Designing an antibody Fv against a DUF2442 domain-containing protein

The target, a DUF2442 domain-containing protein from the Bacteroidota/Chlorobiota group: MVSITNYYLKGDKKIHFYFSDGTDKTIDFDSFIGDDDLSQPLSDHAYFQKVALYENGRGIYWPNDYDFCPDFLHQYEADEKIMVKDHN

The starting Fv, with VH and VL each numbered sequentially: VH: EVQLLESGGGLVQPGGSLRLSCAASGFTFSKYTMSWVRQAPGKGLEWVSAIMGYVDLTYYADSVKGRFTISRDNSKNTLYLQMNSLRAEDTAVYYCVKLSAKGGSPGHNYFDSWGRGTTVTVSS VL: QSVLTQPPSVSEAPGQRVTIACSGSSSNVRIRKVSWYQQLPGKAPTLLIYYADRRASGVSDRFSGSKSGTSASLAISGLQSEDEADYYCAAWDDSSDSWVFGGGTKVTVL

Computed backbone of the complex, before any changes:
Amino acid sequence: MVSITNYYLKGDKKIHFYFSDGTDKTIDFDSFIGDDDLSQPLSDHAYFQKVALYENGRGIYWPNDYDFCPDFLHQYEADEKIMVKDHN
Amino acid sequence: EVQLLESGGGLVQPGGSLRLSCAASGFTFSKYTMSWVRQAPGKGLEWVSAIMGYVDLTYYADSVKGRFTISRDNSKNTLYLQMNSLRAEDTAVYYCVKLSAKGGSPGHNYFDSWGRGTTVTVSS
Amino acid sequence: QSVLTQPPSVSEAPGQRVTIACSGSSSNVRIRKVSWYQQLPGKAPTLLIYYADRRASGVSDRFSGSKSGTSASLAISGLQSEDEADYYCAAWDDSSDSWVFGGGTKVTVL
């Protein structure tokens, strides 16, 4: 089990995380935004910026209680840029 | 439209094993948390297990830990429940359930789409 | 011995209002969203209320939900014979890392 030691907003819908095991990664939250009441508000940039960290780095959350645990964020693979077709 | 179709139920002796399957369609299967919920005859609903979308995180009720294994095959849009060391109290209808949100912690979800169920009978 | 406590049954005449309490704790109902499920006789459960007070698509406005402290409530106004069903509340429980259901309430229309 890992915890989040720090994070920062990287622009657009991206957040960079630092974990208690010394690893770090950027996650693009655009992948999670759907039409459900929990995730849809993240489509608004001002709302997205209201993200906060639980005590002891036990996760992140938004005002409507949409939240992500550290183990999910740690295991989630970032967007795979290598899968983008070469646009020469 | 979301469709969930369970199969693999049947009659089994105590100590035996069964594998349940749930064929899913109408949504991007790999992105959603999936769950099994059961209901013993004449009883209420009991949550059994869940497997997250996007990642290989699994959760189990204490009553099934070490005996049941939830898994998914995203290439076949299929959820599984491997049930080992079956007991009489495992006798129930088992429902395949889709949860509401992509990713995130399991605790903010709700059970938005339910299958018809498959019956498991454990009889000595 | 459900983690969430519901009355086993409630009854009222047609047109009347019933309420169903769902009593939880500080590790579940107080801090997590509550959902309600309707199970008609012989059928699978279906989502009725999510986030304590929001109706699922197609659910009559006769159904309403609320939450205060460690308790949630489902209300059915204008009770009709088709409302005869079992009703379950559910929430995540942080202390056990599990979803927990109430024991269910059978609604009978007299």

Every verdict on binding here, like every structure, comes from computation rather than measurement.

1. Q: VH Ser105 hydrogen-bonds to target Asp67 and Cys69, and VL Lys33 forms a salt bridge with target Asp65. With VH S105Y + VL K33S, is binding tightened or loosened? A: Seemingly neither, as predicted binding hardly moves, and the starting design stays. Tyr105 keeps the backbone pairing with Asp67 and rests against Cys69, while Ser33 makes no lasting contact. New packing may offset the lost polar bonds.

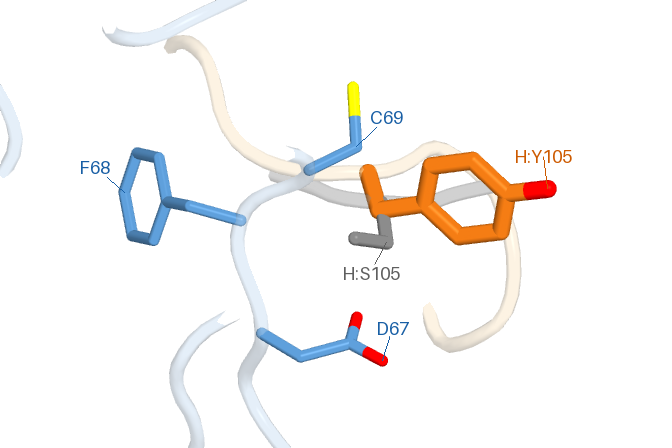
VH S105Y beside target Asp67, Phe68 and Cys69, with the old side chain gray, the new one orange and target residues blue. Each close-up shows one of several predicted models, with close polar atoms joined by dashes; a bond that most other predictions lack is treated as absent in the text.

2. Q: VH Gly104 grazes target Tyr66, Asp67, Phe68 and Phe72, and VL Tyr51 lies against target Asp37 and Leu38. What does VH G104S + VL Y51V do to the interaction? A: Nothing notable; the modelled interaction holds, and neither substitution is kept. Ser104 meets Tyr66 and bonds to the Asp67 backbone, while Val51 retains only Leu38. Small gains and losses plausibly cancel.

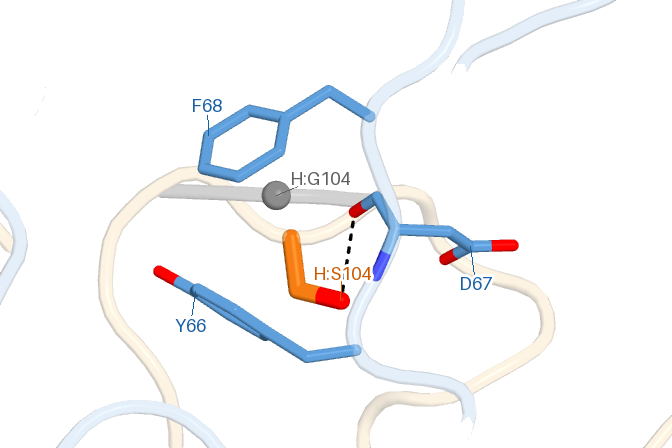
VH G104S with target Tyr66, Asp67 and Phe68.

3. Q: VL Lys33 pairs with target Asp65, and framework VL Tyr50 hydrogen-bonds to target Asp37. Good or bad for binding: VL K33Y + VL Y50N? A: Neither, by prediction, so the start stands. Tyr33 reaches target Leu38 and bonds to Asp65 and the Asn64 backbone, perhaps compensating for Asn50 letting go of Asp37.

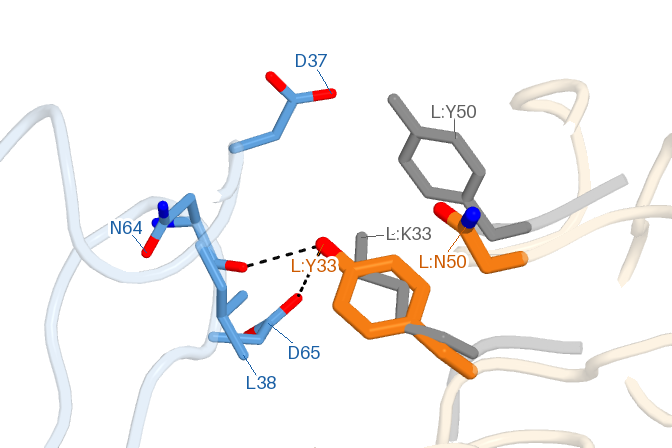
VL K33Y + VL Y50N with target Asp37, Leu38, Asn64 and Asp65.

4. Q: VH Ser105 bonds to target Asp67 and Cys69, whereas VL Val34 has no stable contact. Does VH S105Y + VL V34A tighten or loosen binding? A: It tightens it, by the look of the prediction, giving the best design so far. Tyr105 keeps the backbone pairing, lies along target Asp67, Phe68 and Cys69, and bonds to the Arg58 backbone. Its broad ring may help, but the same substitution brought no net gain alongside VL K33S, and Ala34, still off the target, could act indirectly.

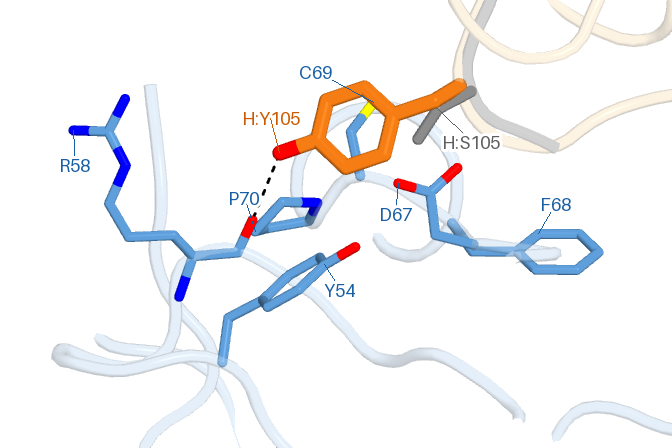
VH S105Y with target Arg58, Asp67, Phe68 and Cys69.

5. Q: VH Tyr54 sits against target Phe32, Phe72 and Tyr76 and bonds to the Ser31 backbone, while VH Gly103 skims target Phe32, Phe68 and Phe72. Say what VH Y54R + VH G103I does to the interaction. A: It loosens the predicted interaction and is dropped. Ile103 settles on Phe32 and Phe72, but Arg54 only brushes Phe72, and backbone bonds to target Tyr66 and Asp67 vanish. Charge probably suits this aromatic patch poorly, and isoleucine may displace CDR-H3.

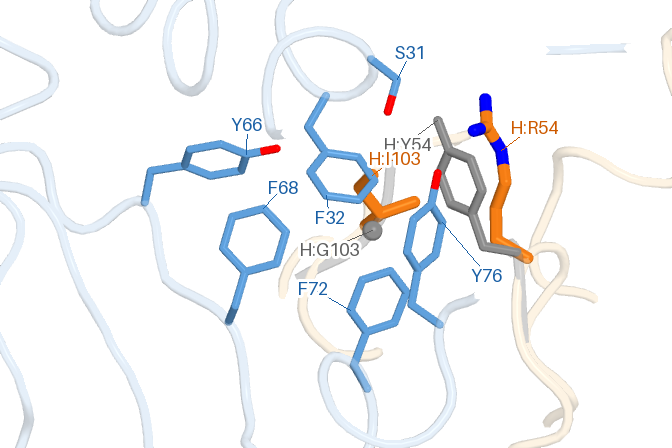
VH Y54R + VH G103I with target Ser31, Phe32, Phe72 and Tyr76.

6. Q: VH His108 touches target Leu38 and Tyr66 and bonds to Asp67, while VL Arg54 pairs with target Asp37. Good or bad for binding: VH H108K + VL R54V? A: Bad, in the model, so both are discarded. Lys108 touches Leu38 and forms a salt bridge with target Asp65, but Val54 loses contact. The new charge pair apparently cannot replace the links to Asp37 and Asp67.

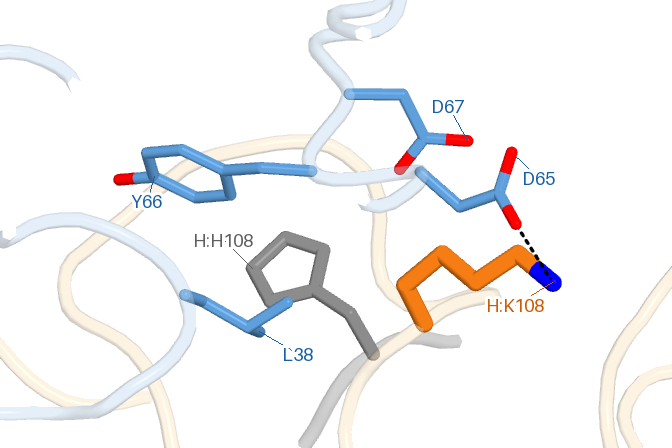
VH H108K with target Leu38, Asp65, Tyr66 and Asp67.

7. Q: Neither VH Ser100 nor VL Arg55 touches the target consistently. With VH S100L + VL R55Y, is binding tightened or loosened? A: Tightened, the prediction suggests, and this becomes the best design so far. Leu100 reaches target Asp36, while Tyr55 stays off the target. VH Tyr110 takes over packing against target Leu38 from VH His108 and VL Tyr51. Leucine may fill space that serine left empty, though its effect is not isolated.

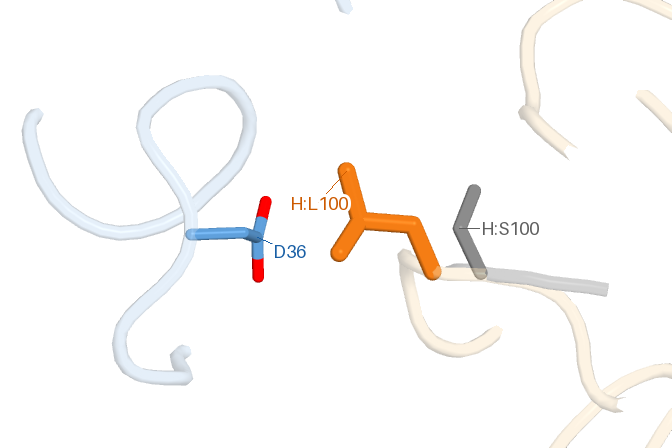
VH S100L with target Asp36.

8. Q: VH Gly53 and VH Gly104 both brush target Phe72, and the latter also skims target Asp67 through Cys69. What does VH G53H + VH G104R do to the interaction? A: It greatly loosens the computed interaction and is rejected. No reliable bound arrangement emerges, so contacts cannot explain the result. One or both glycines may occupy spaces too tight for large side chains.

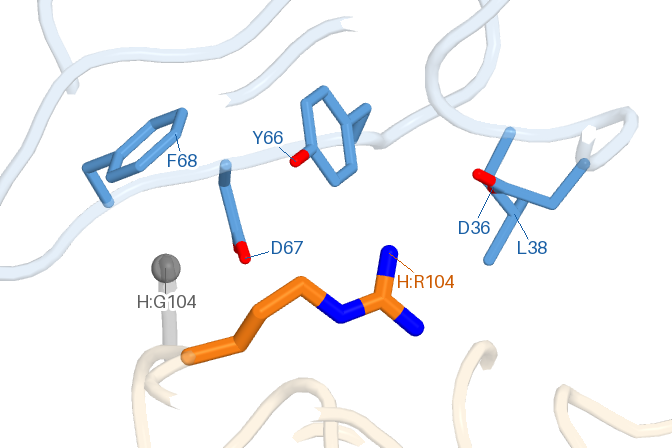
VH G104R with target Asp36, Leu38, Tyr66, Asp67 and Phe68.

9. Q: VH Val55 nestles against target Phe72, Gln75 and Tyr76, and VH Ala101 lightly touches target Asp36, Leu38 and Tyr66. Good or bad for binding: VH V55L + VH A101S? A: Very bad, by prediction, and neither is kept. Leu55 retains valine's partners and Ser101 bonds to Asp36, while VH Tyr105 loses its bond to target Arg58. These modest shifts do not explain so large a drop.

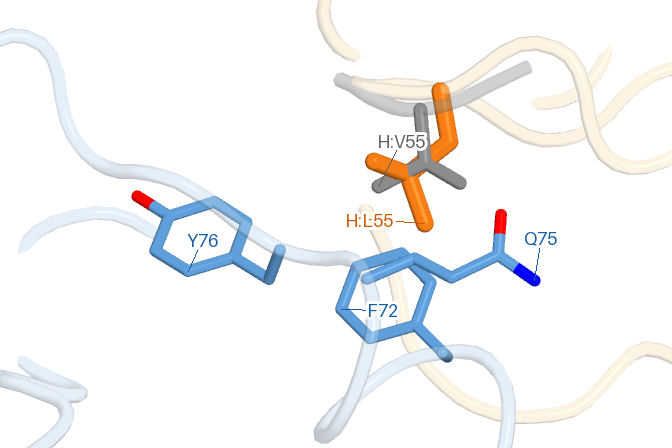
VH V55L with target Phe72, Gln75 and Tyr76.

10. Q: VH Gly104 skims target Asp67 through Cys69, and VH Tyr105 covers that stretch and reaches target Tyr54 and Arg58. With VH G104E + VH Y105E, is binding tightened or loosened? A: Sharply loosened in the model, so the variant is dropped. Glu104 bonds to the Asp67 backbone but brings like charges together, and Glu105 keeps only Cys69. Repulsion and the lost backbone pairing are likely causes.

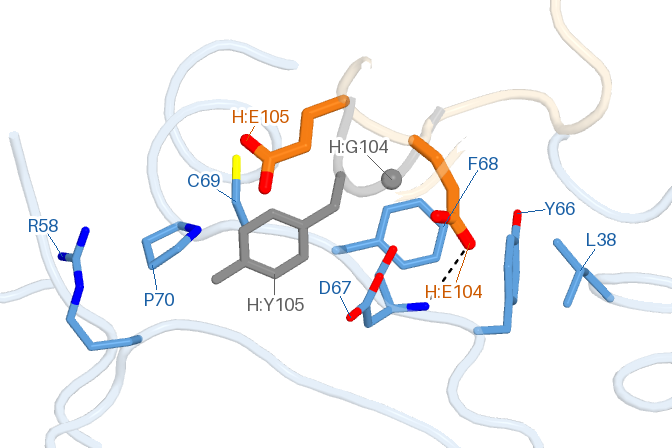
VH G104E + VH Y105E with target Arg58, Tyr66, Asp67 and Cys69.

11. Q: VH His108 hydrogen-bonds to target Asp67, while VL Lys33 now pairs with that aspartate and touches target Asp65. Say what VH H108S + VL K33F does to the interaction. A: Nothing notable; the predicted interaction holds, and the best design so far is unchanged. Ser108 preserves the Asp67 bond and Phe33 leans on Asp65, though some contacts fade elsewhere. The lysine's salt bridge appears dispensable.

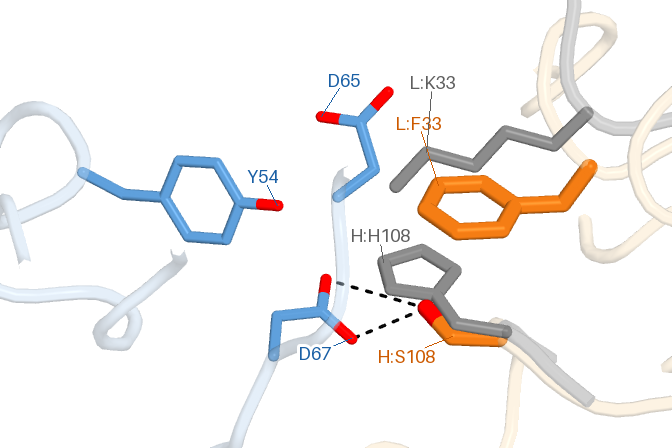
VH H108S + VL K33F with target Tyr54, Asp65 and Asp67.

12. Q: VH Leu100 rests on target Asp36, and VL Tyr50 bonds to target Asp37. Good or bad for binding: VH L100N + VL Y50N? A: Bad, as computed, and the pair is set aside. Neither asparagine holds the target, and VH Tyr110 leaves target Leu38. VL Y50N was tolerated in variant 3, which points toward losing leucine as the cause, although VL Tyr33 may have compensated there.

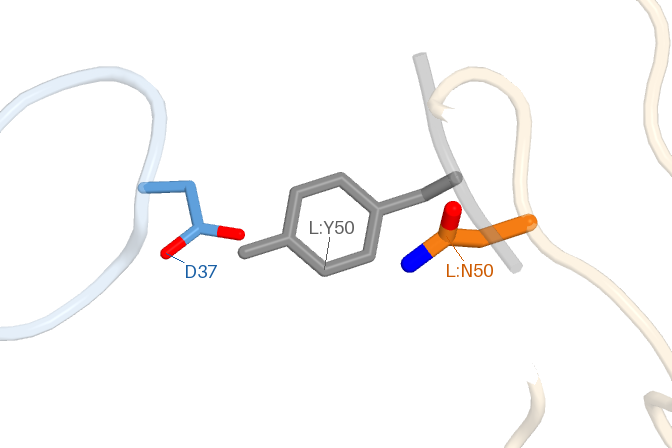
VL Y50N with target Asp37.

13. Q: VH Tyr54 engages target Ser31, Phe32, Phe72 and Tyr76, and VH Tyr105 lies along target Asp67 through Cys69. With VH Y54M + VH Y105T, is binding tightened or loosened? A: Seemingly neither, going by the prediction, so both tyrosines stay. Met54 still touches Phe32 and Tyr76, and Thr105 covers the same stretch with its backbone paired to Asp67. Nonpolar packing and backbone alignment may matter more than the rings themselves.

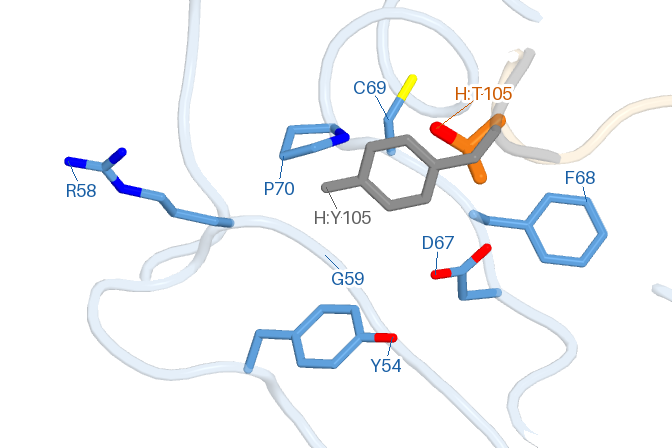
VH Y105T with target Arg58, Asp67, Phe68 and Cys69.

14. Q: VH Gly53 grazes target Phe72, as does VH Gly104, which also borders target Asp67 through Cys69. What does VH G53N + VH G104Q do to the interaction? A: It loosens the modelled interaction, and the glycines remain. Asn53 adds no contact, while Gln104 pairs with the Asp67 and Cys69 backbones and presses on Phe68 and Phe72. However, bonds to target Ser31 and Asp37 disappear, suggesting that making room here disturbs the fit elsewhere.

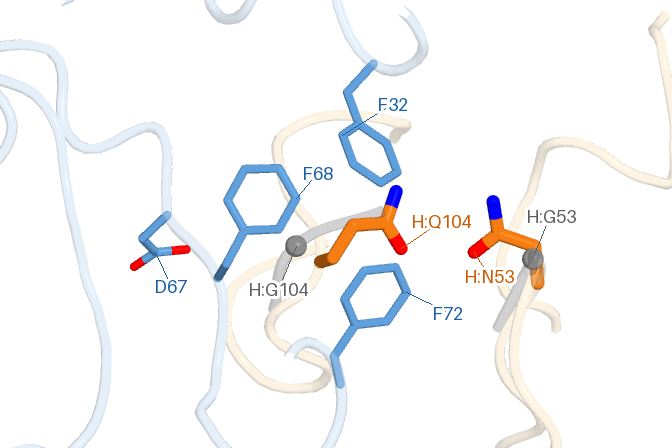
VH G53N + VH G104Q with target Phe32, Asp67, Phe68 and Phe72.

15. Q: VH His108 bonds to target Asp67, and VL Lys33 contacts target Asp65 and Asp67. Good or bad for binding: VH H108N + VL K33S? A: Good, by prediction, making this the best design so far. Asn108 hydrogen-bonds to both Asp67 and the Asp65 backbone, Ser33 hardly reaches Asp65, and VH Ala101 settles against target Leu38 and Tyr66. A compact amide and a smaller VL side chain may let CDR-H3 sit closer, though their shares cannot be separated.

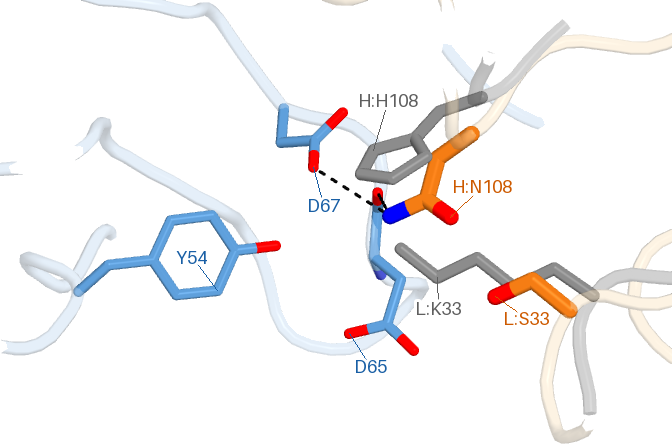
VH H108N + VL K33S with target Tyr54, Asp65 and Asp67.

16. Q: VH Leu100 now spans target Asp36 and Leu38, and VL Ser33 just brushes target Asp65. With VH L100V + VL S33K, is binding tightened or loosened? A: Loosened, by the look of the model, and neither is kept. Val100 scarcely reaches leucine's partners. Lys33 touches Asp65 and bonds to the target's Asn64 backbone, but VH Asn108 loses its packing against target Asp67. Valine is probably too short, and lysine may crowd the asparagine.

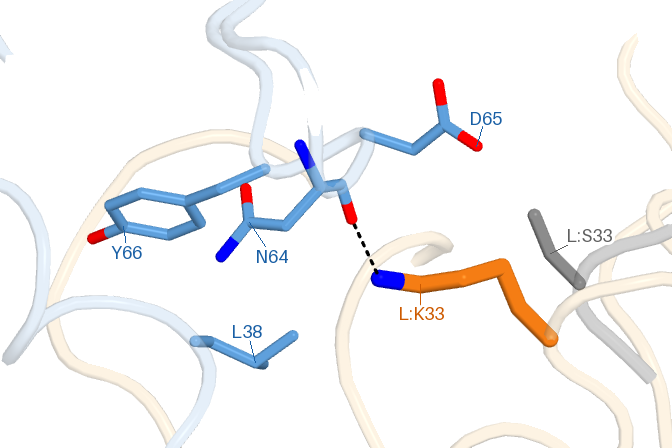
VL S33K with target Leu38, Asn64, Asp65 and Tyr66.

17. Q: VH Gly104 skims target Asp67 and its neighbours, and VH Tyr110 leans on target Leu38. Say what VH G104E + VH Y110V does to the interaction. A: It loosens the predicted interaction severely and is discarded. Glu104 touches target Tyr66 with its charge close to Asp67, and Val110 loses Leu38. The echo of variant 10 suggests repulsion, perhaps compounded by lost packing.

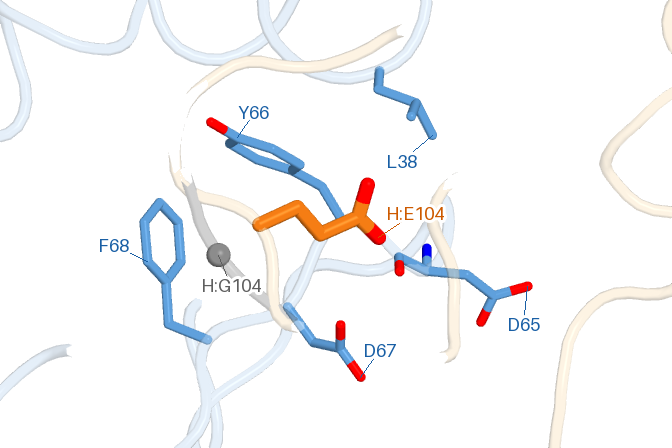
VH G104E with target Leu38, Asp65, Tyr66 and Asp67.

18. Q: VH Ser30 grazes target Asp86, and VH Leu100 rests on target Asp36 and Leu38. Good or bad for binding: VH S30R + VH L100R? A: Bad, according to the prediction, so neither is adopted. Arg30 and Arg100 form salt bridges with target Asp79 and Asp35 respectively, but leucine's packing goes, as does that of VH Ala101 against target Tyr66. Charge pairs compete with water and may not repay the loss of a snug fit.

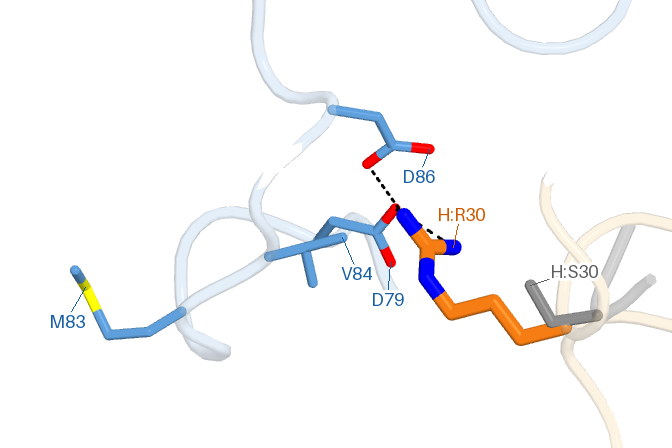
VH S30R with target Asp79, Met83, Val84 and Asp86.

The overall best is variant 15, which carries VH S100L + S105Y + H108N and VL K33S + V34A + R55Y. It is predicted to bind far better than the start, with a confidently modelled interface.

Its sequence: VH: EVQLLESGGGLVQPGGSLRLSCAASGFTFSKYTMSWVRQAPGKGLEWVSAIMGYVDLTYYADSVKGRFTISRDNSKNTLYLQMNSLRAEDTAVYYCVKLLAKGGYPGNNYFDSWGRGTTVTVSS VL: QSVLTQPPSVSEAPGQRVTIACSGSSSNVRIRSASWYQQLPGKAPTLLIYYADRYASGVSDRFSGSKSGTSASLAISGLQSEDEADYYCAAWDDSSDSWVFGGGTKVTVL

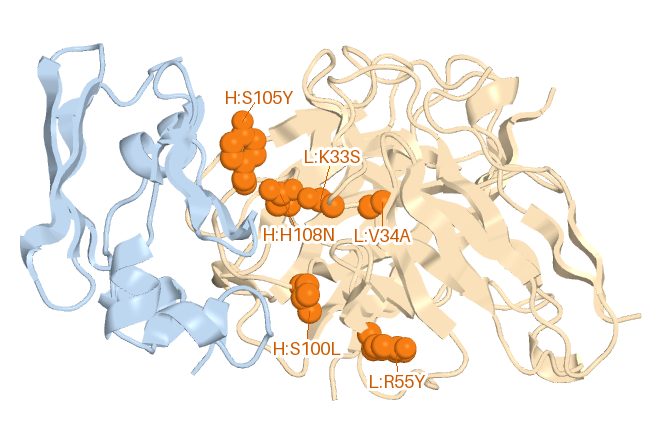
The whole final complex, with the target pale blue, the binder pale orange and side chains that differ from the start as orange spheres.

What does this target want from a binder? The predictions favor nonpolar or aromatic side chains around target Phe32, Phe72 and Tyr76, supplied by VH Met52, Tyr54, Val55 and Leu57. They favor a CDR-H3 whose backbone bonds to target Tyr66 and Asp67 through VH Lys102 and Tyr105, with threonine also tolerated at VH 105 and a compact, neutral hydrogen-bonding residue such as asparagine at VH 108. VH Leu100, Ala101 and Tyr110 cover target Leu38. VL Arg30, Arg32, Tyr50 and Tyr51 offer charges and hydrogen bonds to target Asp37, Asp65 and Asp67, while VL 33 can be small.

Since the substitutions came in pairs, the cautions are inferences. The predictions favor keeping VH 53 and 104 tiny and leaving VH Val55 and Ala101 alone. They argue against placing acids beside target Asp67, putting charge into the aromatic patch, and trading VH Leu100 for something shorter or more polar, even when that gains a salt bridge.